Q: Give me the two sequences first, then the site. The target is the regulatory protein RecX from an Actinomycetes bacterium, possibly one domain of it.

Target, RecX: MDDELAESALATITPEDELVRARALVDRKLISLRCDDREQSARRLVAYLRRRGYGGSIAFTVVSEALDLHDVQMDG

Starting binder, a 71-residue minibinder: MSEEEYEEAIAAVAYSLYKKEKGRKPSLTEFLKAFAKVARKLSKKEILKLYKEVSEEEKKEGKKLFKKFMS

A model of the two together, with the target as the first chain:
């Protein structure tokens, strides 16, 4: 029932579990997207994750990673 | 606070930090990456502390960009 996962759907879902699932969804969706525009792709992928119930922080993180958005630098 | 309110705080902080560092408004993709970096690099306590210091104009602009990703 959820023993091997320990943290089943009945238990509290951890942020790491949400990230793993969201990454898998984005990777699969990205293959099927027919969009060459990076900004449009980002909007579509974020919207897709949001419709699947993911919060904005997870959605933005996962989509940023998947699209390799290197243009923005915030580290010192 | 609600999850959406917290995400709006992240958006405001990310927008403000981006402008301070780059001297210009982020594009949507630049905003996306800035948001993700803030969410991963800063603790919730630090984000909320910074949020208190973000101007109302920048809170509004960050929220506007965040809302563009809402379906």
């Amino acid at each position: 029932m959820d023993d091997e996962l320990a943290e089943s759907a009945l238990a509290t879902i951890t942020p790491e579990d949400e990230l793993v699932r969201a990454r898998a969804l984005v990777d699969r969706k990205l293959i099927s997207l027919r969009c060459d525009d990076r900004e449009q792709s980002a909007r579509r992928l974020v919207a897709y994750l949001r419709r699947r119930g993911y919060g904005g922080s997870i959605a933005f993180t996962v989509v940023s990673e998947a699209l390799d958005l290197h243009d923005v630098q915030m580290d010192g | 606070m609600s999850e959406e309110e917290y995400e709006e705080a992240i958006a405001a902080v990310a927008y403000s930090l981006y402008k301070k560092e780059k001297g210009r408004k982020p594009s949507l993709t630049e905003f996306l990456k800035a948001f993700a970096k803030v969410a991963r690099k800063l603790s919730k306590k630090e984000i909320l502390k910074l949020y208190k210091e973000v101007s109302e104009e920048e809170k509004k602009e960050g929220k506007k960009l965040f809302k563009k990703f809402m379906s």

A: Everything said here about structure and binding is computed; none of it has been measured in a laboratory. The site on RecX is mostly helical. One stretch runs from Arg38 to Arg50 and mixes charged residues (Arg38, Glu39, Arg43, Arg50) with greasy ones (Ala42, Val46). The other runs from Gly55 to Asp68, with Phe60 prominent among Ser57, Thr61, Val63, Ser64 and Leu67. The binder meets it with Glu7 on helix 1, a row of residues on helix 2, and Phe66, Phe69 and Met70 on helix 4.

Q: I'll describe each mutant against the current lead, beginning with the starting binder. The first has threonine in place of Glu3, lysine in place of Leu32 and glutamine in place of Arg40. Glu3 only grazes the target's Gly55, Leu32 sits against Phe60, Val63, Ser64 and Leu69, and Arg40 lies on Thr61. What is the expected affinity change?

A: A large decrease, so the lead stays. The model can't place this mutant reliably, so there are no new contacts to read. A likely reason is that Lys32 brings a charge to a largely greasy patch, though the three swaps can't be separated.

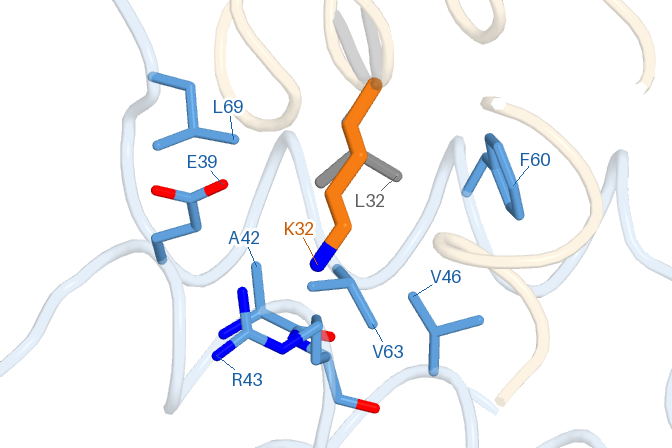
Lysine in place of Leu32 (orange over gray), laid onto the earlier design's pose, with the target's Glu39, Ala42, Arg43, Val46, Phe60, Val63 and Leu69 in blue. These views use one predicted model apiece and draw its polar contacts as dashes; the text goes by what most predictions agree on, which may be fewer bonds.

Q: Next, glycine in place of Lys33, aspartate in place of Ala34 and isoleucine in place of Ala36, all on helix 2. Lys33's side chain hydrogen-bonds to the backbone of the target's Leu69 and lies along Leu69 and His70. Ala34 has no steady contact, and Ala36 touches Thr61. Does this affect how the binder binds?

A: It seems to: binding is predicted to weaken greatly, and the lead is unchanged. Again the binder has no dependable position. Glycine has no side chain to replace Lys33's hydrogen bond, which may contribute.

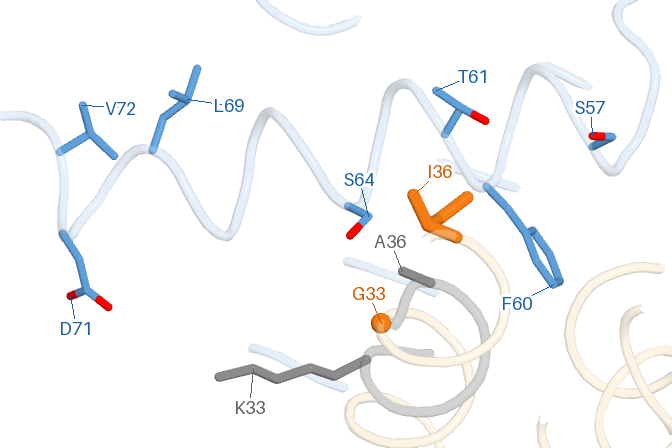
Glycine in place of Lys33 and isoleucine in place of Ala36, with the target's Ser57, Phe60, Thr61, Ser64, Leu69, Asp71 and Val72.

Q: Now glutamate in place of Leu32, aspartate in place of Ala39 and phenylalanine in place of Arg40. Leu32 and Arg40 have the contacts already described, while Ala39 grazes Ser57. Is this likely to be harmful?

A: Yes, very harmful by the predictions, and the lead stands. No trustworthy placement emerges. Leu32 has now been exchanged for either sign of charge, each time in a losing group, which fits a position that prefers a greasy side chain.

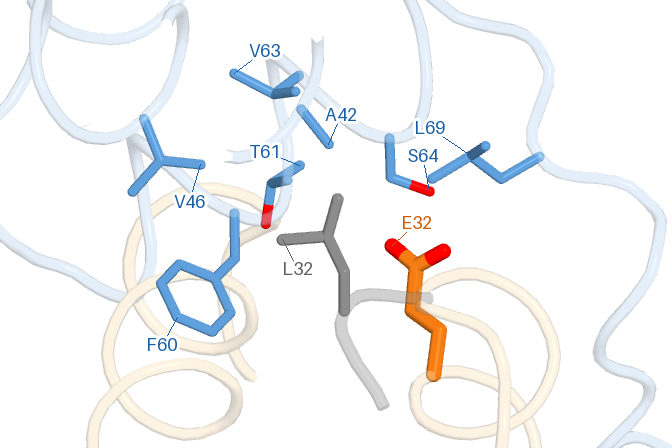
Glutamate in place of Leu32, laid onto the earlier design's pose, with the target's Ala42, Val46, Phe60, Thr61, Val63, Ser64 and Leu69.

Q: The next mutant has tyrosine in place of Phe31, valine in place of Phe66 and methionine in place of Ser71. Phe31 and Phe66 both press on the target's Phe60; Ser71, in the terminal loop, touches nothing steadily. Favourable or unfavourable?

A: Unfavourable: predicted binding is plainly worse, and the lead is kept. Neither Tyr31 nor Val66 holds Phe60. The binder shifts, and its Lys68 forms a salt bridge with the target's Glu39, while Thr29 loses Glu39 and Leu32 loses Val63. Valine is smaller than phenylalanine and has no ring, so it probably covers Phe60 less well.

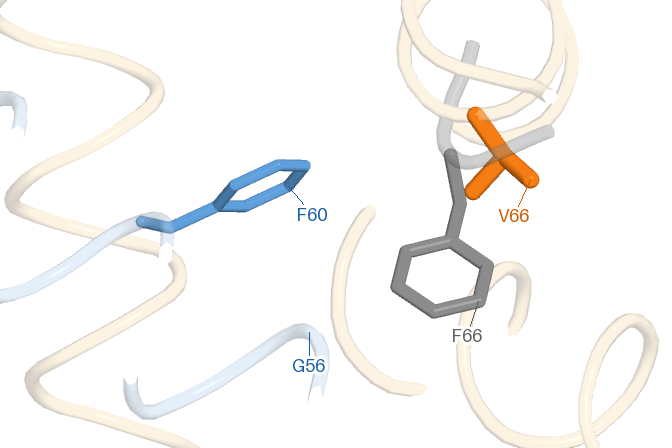
Valine in place of Phe66, with the target's Gly56 and Phe60.

Q: I only have budget for variants that improve binding. Consider histidine in place of Lys33, alanine in place of Gly62 and leucine in place of Phe69. Lys33 holds Leu69 and His70, Gly62 has no steady contact, and Phe69 covers Ala42, Arg43, Val46 and Phe60. Does this qualify?

A: It qualifies; binding is predicted to go up by a large margin. All three swaps carry forward in the new lead. His33 hydrogen-bonds to the target's Arg38 and Ser64, Ala62 still touches nothing steadily, and Leu69 keeps only Phe60. In the shifted pose Glu7 also reaches Ser57, Leu28 reaches Arg43 and Met70 reaches Gly56, while Arg40 leaves Thr61. Histidine's polar ring suits the polar pair it meets, but the gain belongs to the group.

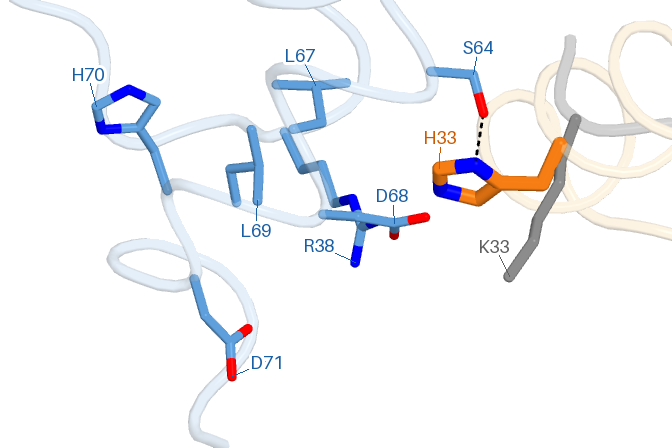
Histidine in place of Lys33, with the target's Arg38, Ser64, Leu67, Asp68, Leu69, His70 and Asp71.

Q: From that lead, take methionine in place of Thr29, lysine in place of Ala36 and tryptophan in place of Leu69. Thr29 lies on Arg38 and Glu39, Ala36 brushes Phe60, Thr61 and Ser64, and Leu69 rests on Phe60. What is the expected affinity change?

A: A large decrease, so the lead holds. Yet contacts are added: Trp69 covers Ala42, Arg43, Val46 and Phe60, Met29 reaches Glu39, Ala42 and Leu69, Lys36 lies on Thr61 and Ser64, and the binder's Arg40 gains a salt bridge with Glu65. Leu28 loses Glu39 and Arg43, and Leu32 loses Val63. Those losses may matter, but the contacts don't fully explain so large a drop.

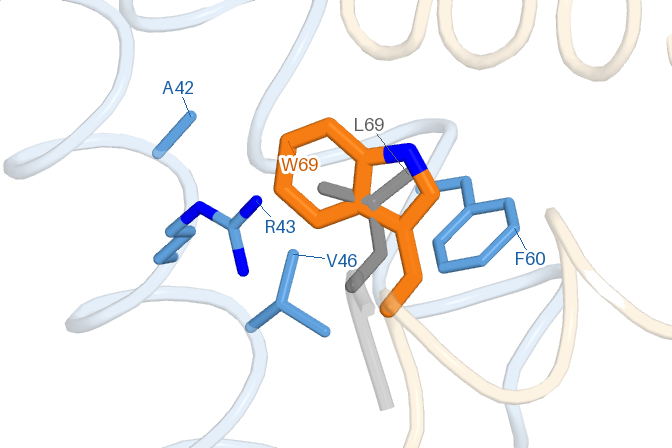
Tryptophan in place of Leu69, with the target's Ala42, Arg43, Val46 and Phe60.

Q: Next, asparagine in place of Glu7, tyrosine in place of Leu28 and phenylalanine in place of Leu32. Glu7's side chain hydrogen-bonds to the backbone of Gly56 and Ser57, Leu28 sits on Glu39 and Arg43, and Leu32 on Phe60, Val63 and Ser64. Does this affect binding?

A: It seems to: binding is predicted to weaken greatly, and the lead is unchanged. The model settles on no clear pose. Two leucines become bulkier aromatics at once, which may crowd the interface, but the loss can't be assigned to any one swap.

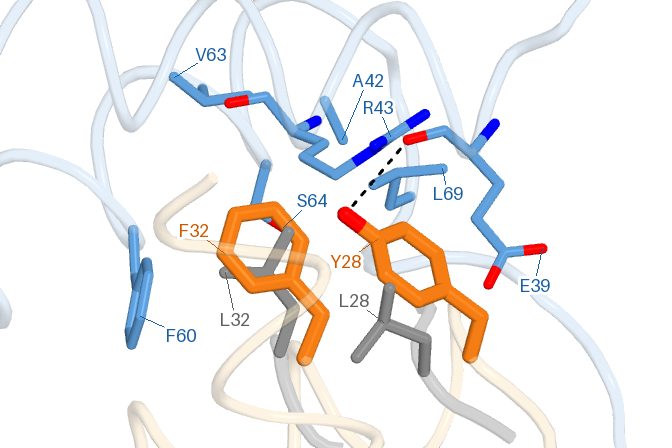
Phenylalanine in place of Leu32 and tyrosine in place of Leu28, with the target's Glu39, Ala42, Arg43, Phe60, Val63, Ser64 and Leu69.

Q: Now methionine in place of Glu7, methionine in place of Phe35 and tyrosine in place of Met70. Glu7 is as before, Phe35 covers Ser57 and Phe60, and Met70 touches Arg50, Gly56 and Phe60, with its backbone hydrogen-bonded to Arg50. Is this likely to be harmful?

A: Yes, likely harmful, by a plain margin; the lead remains. Met7 touches Gly56 and Phe60, and Met35 keeps Phe60 but loses Ser57. Tyr70 adds Val46 and a side-chain hydrogen bond to the backbone of Gly56. The pose shifts, pulling Leu32 and His33 from Ser64 towards Leu69. Methionine can't replace Glu7's side-chain hydrogen bonds, a plausible part of the cost.

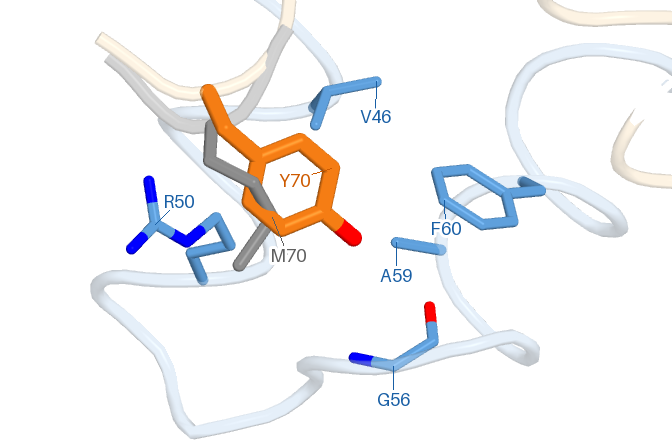
Tyrosine in place of Met70, with the target's Val46, Arg50, Gly56, Ala59 and Phe60.

Q: Another mutant puts aspartate in place of Glu7, proline in place of Phe35 and threonine in place of Ser71. Glu7 holds Gly56 and Ser57, Phe35 covers Ser57 and Phe60, and Ser71 is idle. Favourable or unfavourable?

A: Strongly unfavourable in the predictions, so the lead stays. The binder can't be positioned with any certainty. Proline tends to disrupt the middle of a helix, and Phe35 lies within helix 2, so that swap is a reasonable suspect.

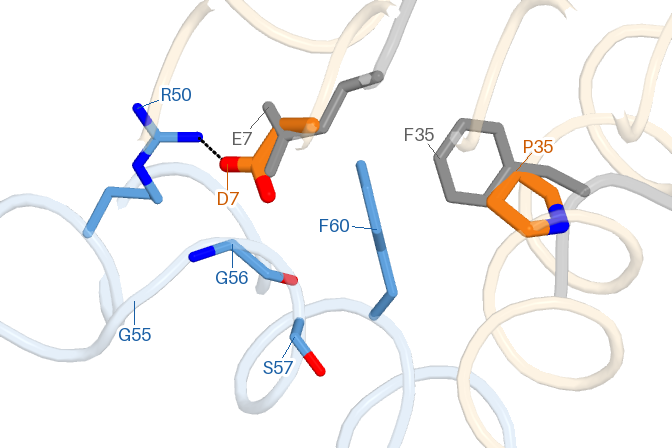
Aspartate in place of Glu7 and proline in place of Phe35, with the target's Arg50, Gly55, Gly56, Ser57 and Phe60.

Q: With the same budget, consider arginine in place of Glu7, tyrosine in place of Leu32 and aspartate in place of Ala39. Glu7 anchors at Gly56 and Ser57, Leu32 sits on Phe60, Val63 and Ser64, and Ala39 grazes Ser57. Does it qualify?

A: It doesn't; predicted binding goes down sharply, and the lead is kept. No firm contacts can be read. Arg7 reverses the charge of Glu7, which may undo its hydrogen bonding, but the other two swaps are equally open to blame.

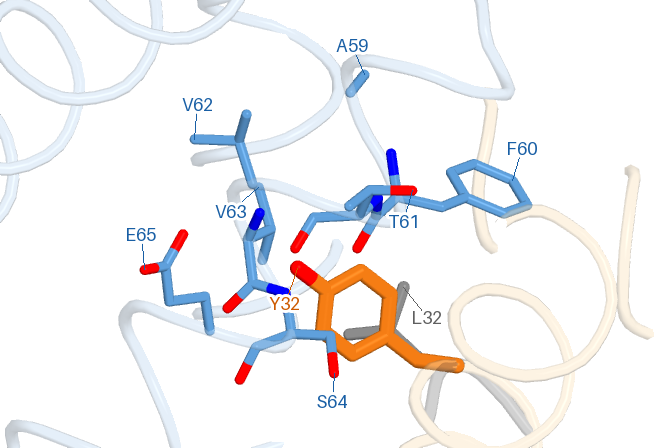
Tyrosine in place of Leu32, laid onto the earlier design's pose, with the target's Ala59, Phe60, Thr61, Val62, Val63, Ser64 and Glu65.

Q: Take aspartate in place of Glu7, phenylalanine in place of His33 and threonine in place of Phe35. Glu7 holds Gly56 and Ser57, His33 hydrogen-bonds to Arg38 and Ser64, and Phe35 covers Ser57 and Phe60. What is the expected affinity change?

A: A large decrease; the lead holds. Asp7 keeps all of Glu7's listed contacts. Phe33 spreads over Arg38, Ser64, Leu67 and Asp68, but phenylalanine's side chain can't hydrogen-bond as histidine's does. Thr35 keeps Phe60 and loses Ser57. The polar loss at 33 and the smaller side chain at 35 may both count.

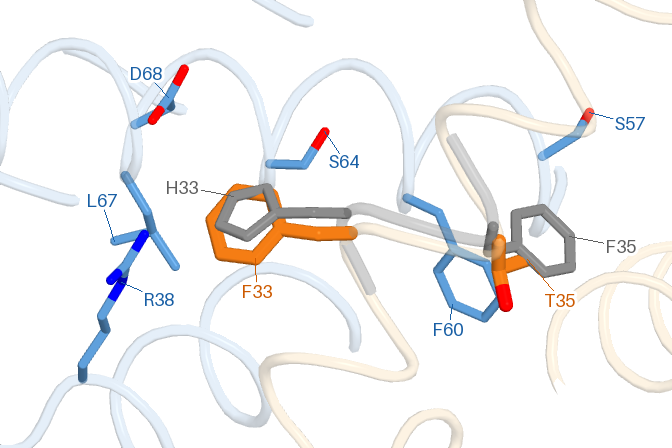
Phenylalanine in place of His33 and threonine in place of Phe35, with the target's Arg38, Ser57, Phe60, Ser64, Leu67 and Asp68.

Q: Next, lysine in place of Glu7, isoleucine in place of Phe35 and lysine in place of Leu69. The old residues hold Gly56 and Ser57, Ser57 and Phe60, and Phe60 respectively. Does this affect binding?

A: It seems to: binding is predicted to weaken greatly, leaving the lead as it was. The modelled pose is too uncertain to interpret. Lys69 would put a charge where a greasy side chain met Phe60, one possible reason among three.

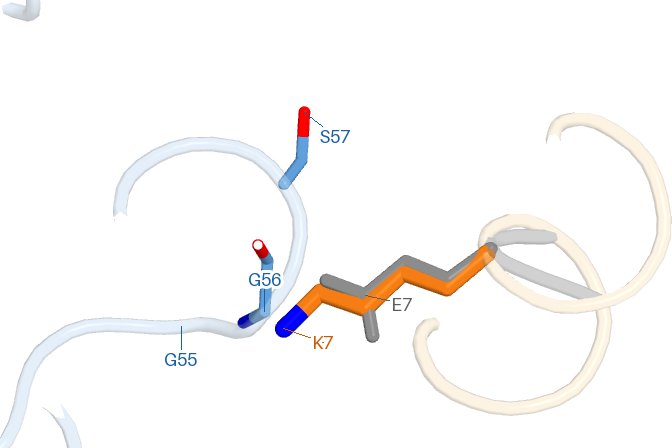
Lysine in place of Glu7, laid onto the earlier design's pose, with the target's Gly55, Gly56 and Ser57.

Q: What about serine in place of Glu7, isoleucine in place of Phe35 and lysine in place of Ala39? Glu7 and Phe35 have their usual contacts, and Ala39 grazes Ser57. Is it likely to be harmful?

A: Yes, very harmful by the predictions, and the lead stays. Once more the binder's placement is unreliable. Serine is much shorter than glutamate and uncharged, so it may not reach Gly56 and Ser57, though Ile35 or Lys39 could also be at fault.

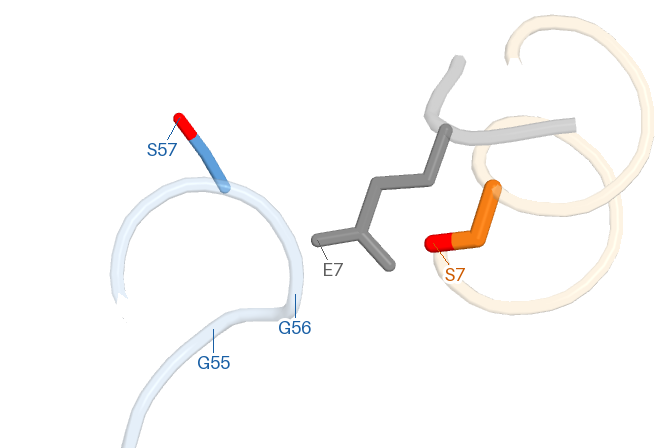
Serine in place of Glu7, with the target's Gly55, Gly56 and Ser57.

Q: Now arginine in place of Glu4, leucine in place of Thr29 and isoleucine in place of Ala39. Glu4 has no steady contact, Thr29 lies on Arg38 and Glu39, and Ala39 grazes Ser57. Favourable or unfavourable?

A: Favourable: predicted binding is plainly better, and all three swaps join the new lead. Arg4 still touches nothing steadily. Leu29 keeps Arg38 but not Glu39, Ile39 settles on Ser57, and Glu7 gains a hydrogen bond to Ser57 itself. Isoleucine's greater size probably explains its firmer contact, but the improvement can't be credited to it alone.

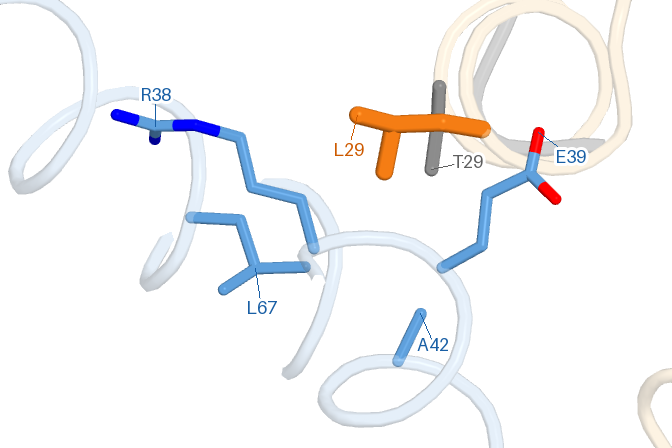
Leucine in place of Thr29, with the target's Arg38, Glu39, Ala42 and Leu67.

Q: Still buying only improvements: threonine in place of Leu29, alanine in place of Val38 and phenylalanine in place of Leu69. Leu29 touches Arg38, Val38 has no steady contact, and Leu69 rests on Phe60. Does this qualify?

A: It doesn't; predicted binding goes down plainly, and the lead remains. Thr29 still touches Arg38, and Phe69 gains Ala42, Arg43 and Val46. Meanwhile Glu7 loses its bond to Ser57 itself and Met70 loses Gly56. Phenylalanine's larger ring may cover more here at the expense of contacts elsewhere.

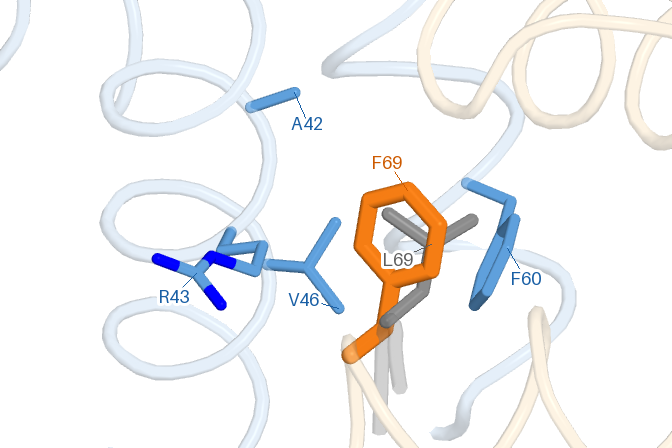
Phenylalanine in place of Leu69, with the target's Ala42, Arg43, Val46 and Phe60.

Q: Next, tyrosine in place of Glu7, tyrosine in place of Phe31 and phenylalanine in place of Leu32. Glu7 bonds to Gly56 and Ser57, Phe31 now only brushes Phe60, and Leu32 covers Phe60, Val63 and Ser64. What is the expected affinity change?

A: A large decrease, so the lead is unchanged. The predictions offer no settled pose. Tyr7 lacks Glu7's negative charge, and Phe32 is bulkier than leucine; either could contribute.

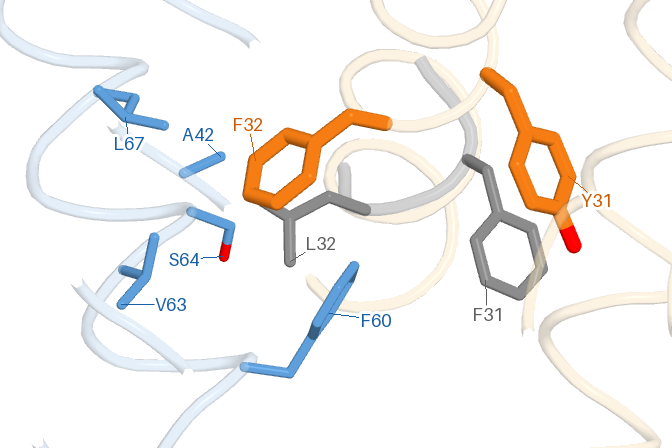
Phenylalanine in place of Leu32 and tyrosine in place of Phe31, with the target's Ala42, Phe60, Val63, Ser64 and Leu67.

Q: Now arginine in place of Glu3, aspartate in place of Glu7 and phenylalanine in place of His33. Glu3 has no steady contact, Glu7 holds Gly56 and Ser57, and His33 hydrogen-bonds to Ser64. Does this affect binding?

A: It seems to: binding is predicted to weaken plainly, and the lead stands. Arg3 stays idle, Asp7 keeps only its bond to Ser57, and Phe33 lies on Arg38, Ser64 and Asp68. As before, Phe33 gains surface but gives up the hydrogen bond, a likely cost shared with Asp7.

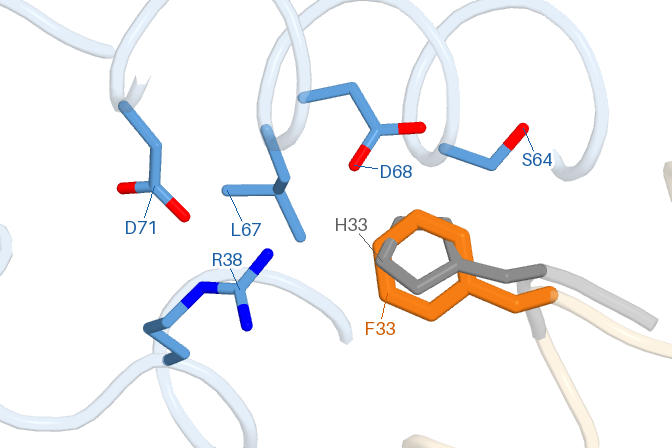
Phenylalanine in place of His33, with the target's Arg38, Ser64, Leu67, Asp68 and Asp71.

Q: And tryptophan in place of Leu29, serine in place of His33 and tryptophan in place of Phe35? Leu29 touches Arg38, His33 bonds to Ser64, and Phe35 covers Ser57 and Phe60. Is it likely to be harmful?

A: Yes, very harmful by the predictions, so the lead is kept. Trp29 reaches Arg38 and Asp68, Trp35 keeps Ser57 and Phe60, and Leu28's backbone gains a hydrogen bond to Glu39. But Ser33 merely grazes Ser64, and Ile39 loses Ser57. Serine is probably too small to do histidine's job.

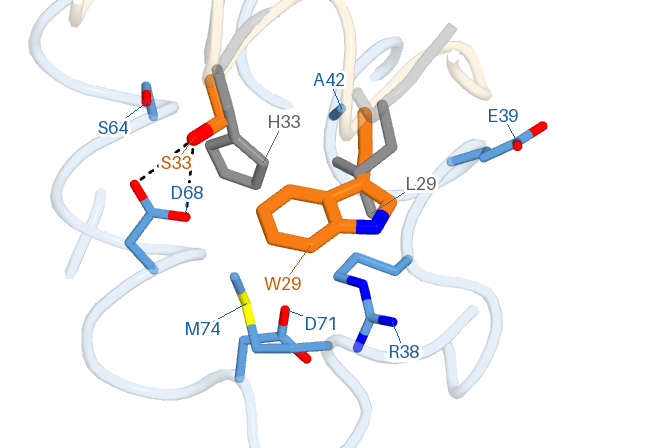
Tryptophan in place of Leu29 and serine in place of His33, with the target's Arg38, Glu39, Ala42, Ser64, Asp68, Asp71 and Met74.

Q: Which design is the overall best?

A: The one carrying Arg4, Leu29, His33, Ile39, Ala62 and Leu69. It is predicted to bind far better than the starting binder, and its modelled interface is confident.

Final binder: MSEREYEEAIAAVAYSLYKKEKGRKPSLLEFLHAFAKVIRKLSKKEILKLYKEVSEEEKKEAKKLFKKLMS

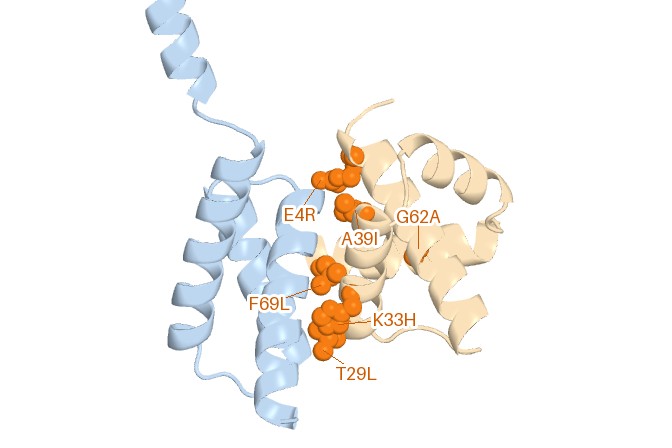
The whole final complex, with the target pale blue, the binder pale orange and the side chains that differ from the start shown as orange spheres.

Q: So what does this target want from a binder?

A: The predictions favor a greasy core around the target's Phe60, with polar contacts at its edges. At 32, keep leucine: lysine, glutamate, phenylalanine and tyrosine all appear in losing mutants. At 35, keep phenylalanine; methionine, threonine, isoleucine, proline and tryptophan all fall in losing groups. At 69, leucine is favored over phenylalanine, tryptophan or lysine, even though the larger aromatics touch more. Phe66 and Met70 complete this patch, on thinner evidence.

At 7, glutamate suits the backbone of Gly56 and Ser57. None of its seven replacements appears in a winning mutant, though aspartate can keep some or all of the contacts. At 33, histidine suits Ser64 better than phenylalanine or serine seems to. At 39, isoleucine fits against Ser57, whereas aspartate and lysine appear only in losing groups. At 29, leucine beside Arg38 is the favored choice, with Leu28 next to it on Glu39 and Arg43.

Avoid charges in the greasy core, proline within helix 2, and the assumption that a bigger side chain or a longer contact list means stronger predicted binding. Keep some doubt, too: every swap was tested alongside two others, so these are preferences that recur across groups, not effects proven one residue at a time. Arg4 and Ala62 have no steady target contact, so the interface doesn't show what, if anything, they add.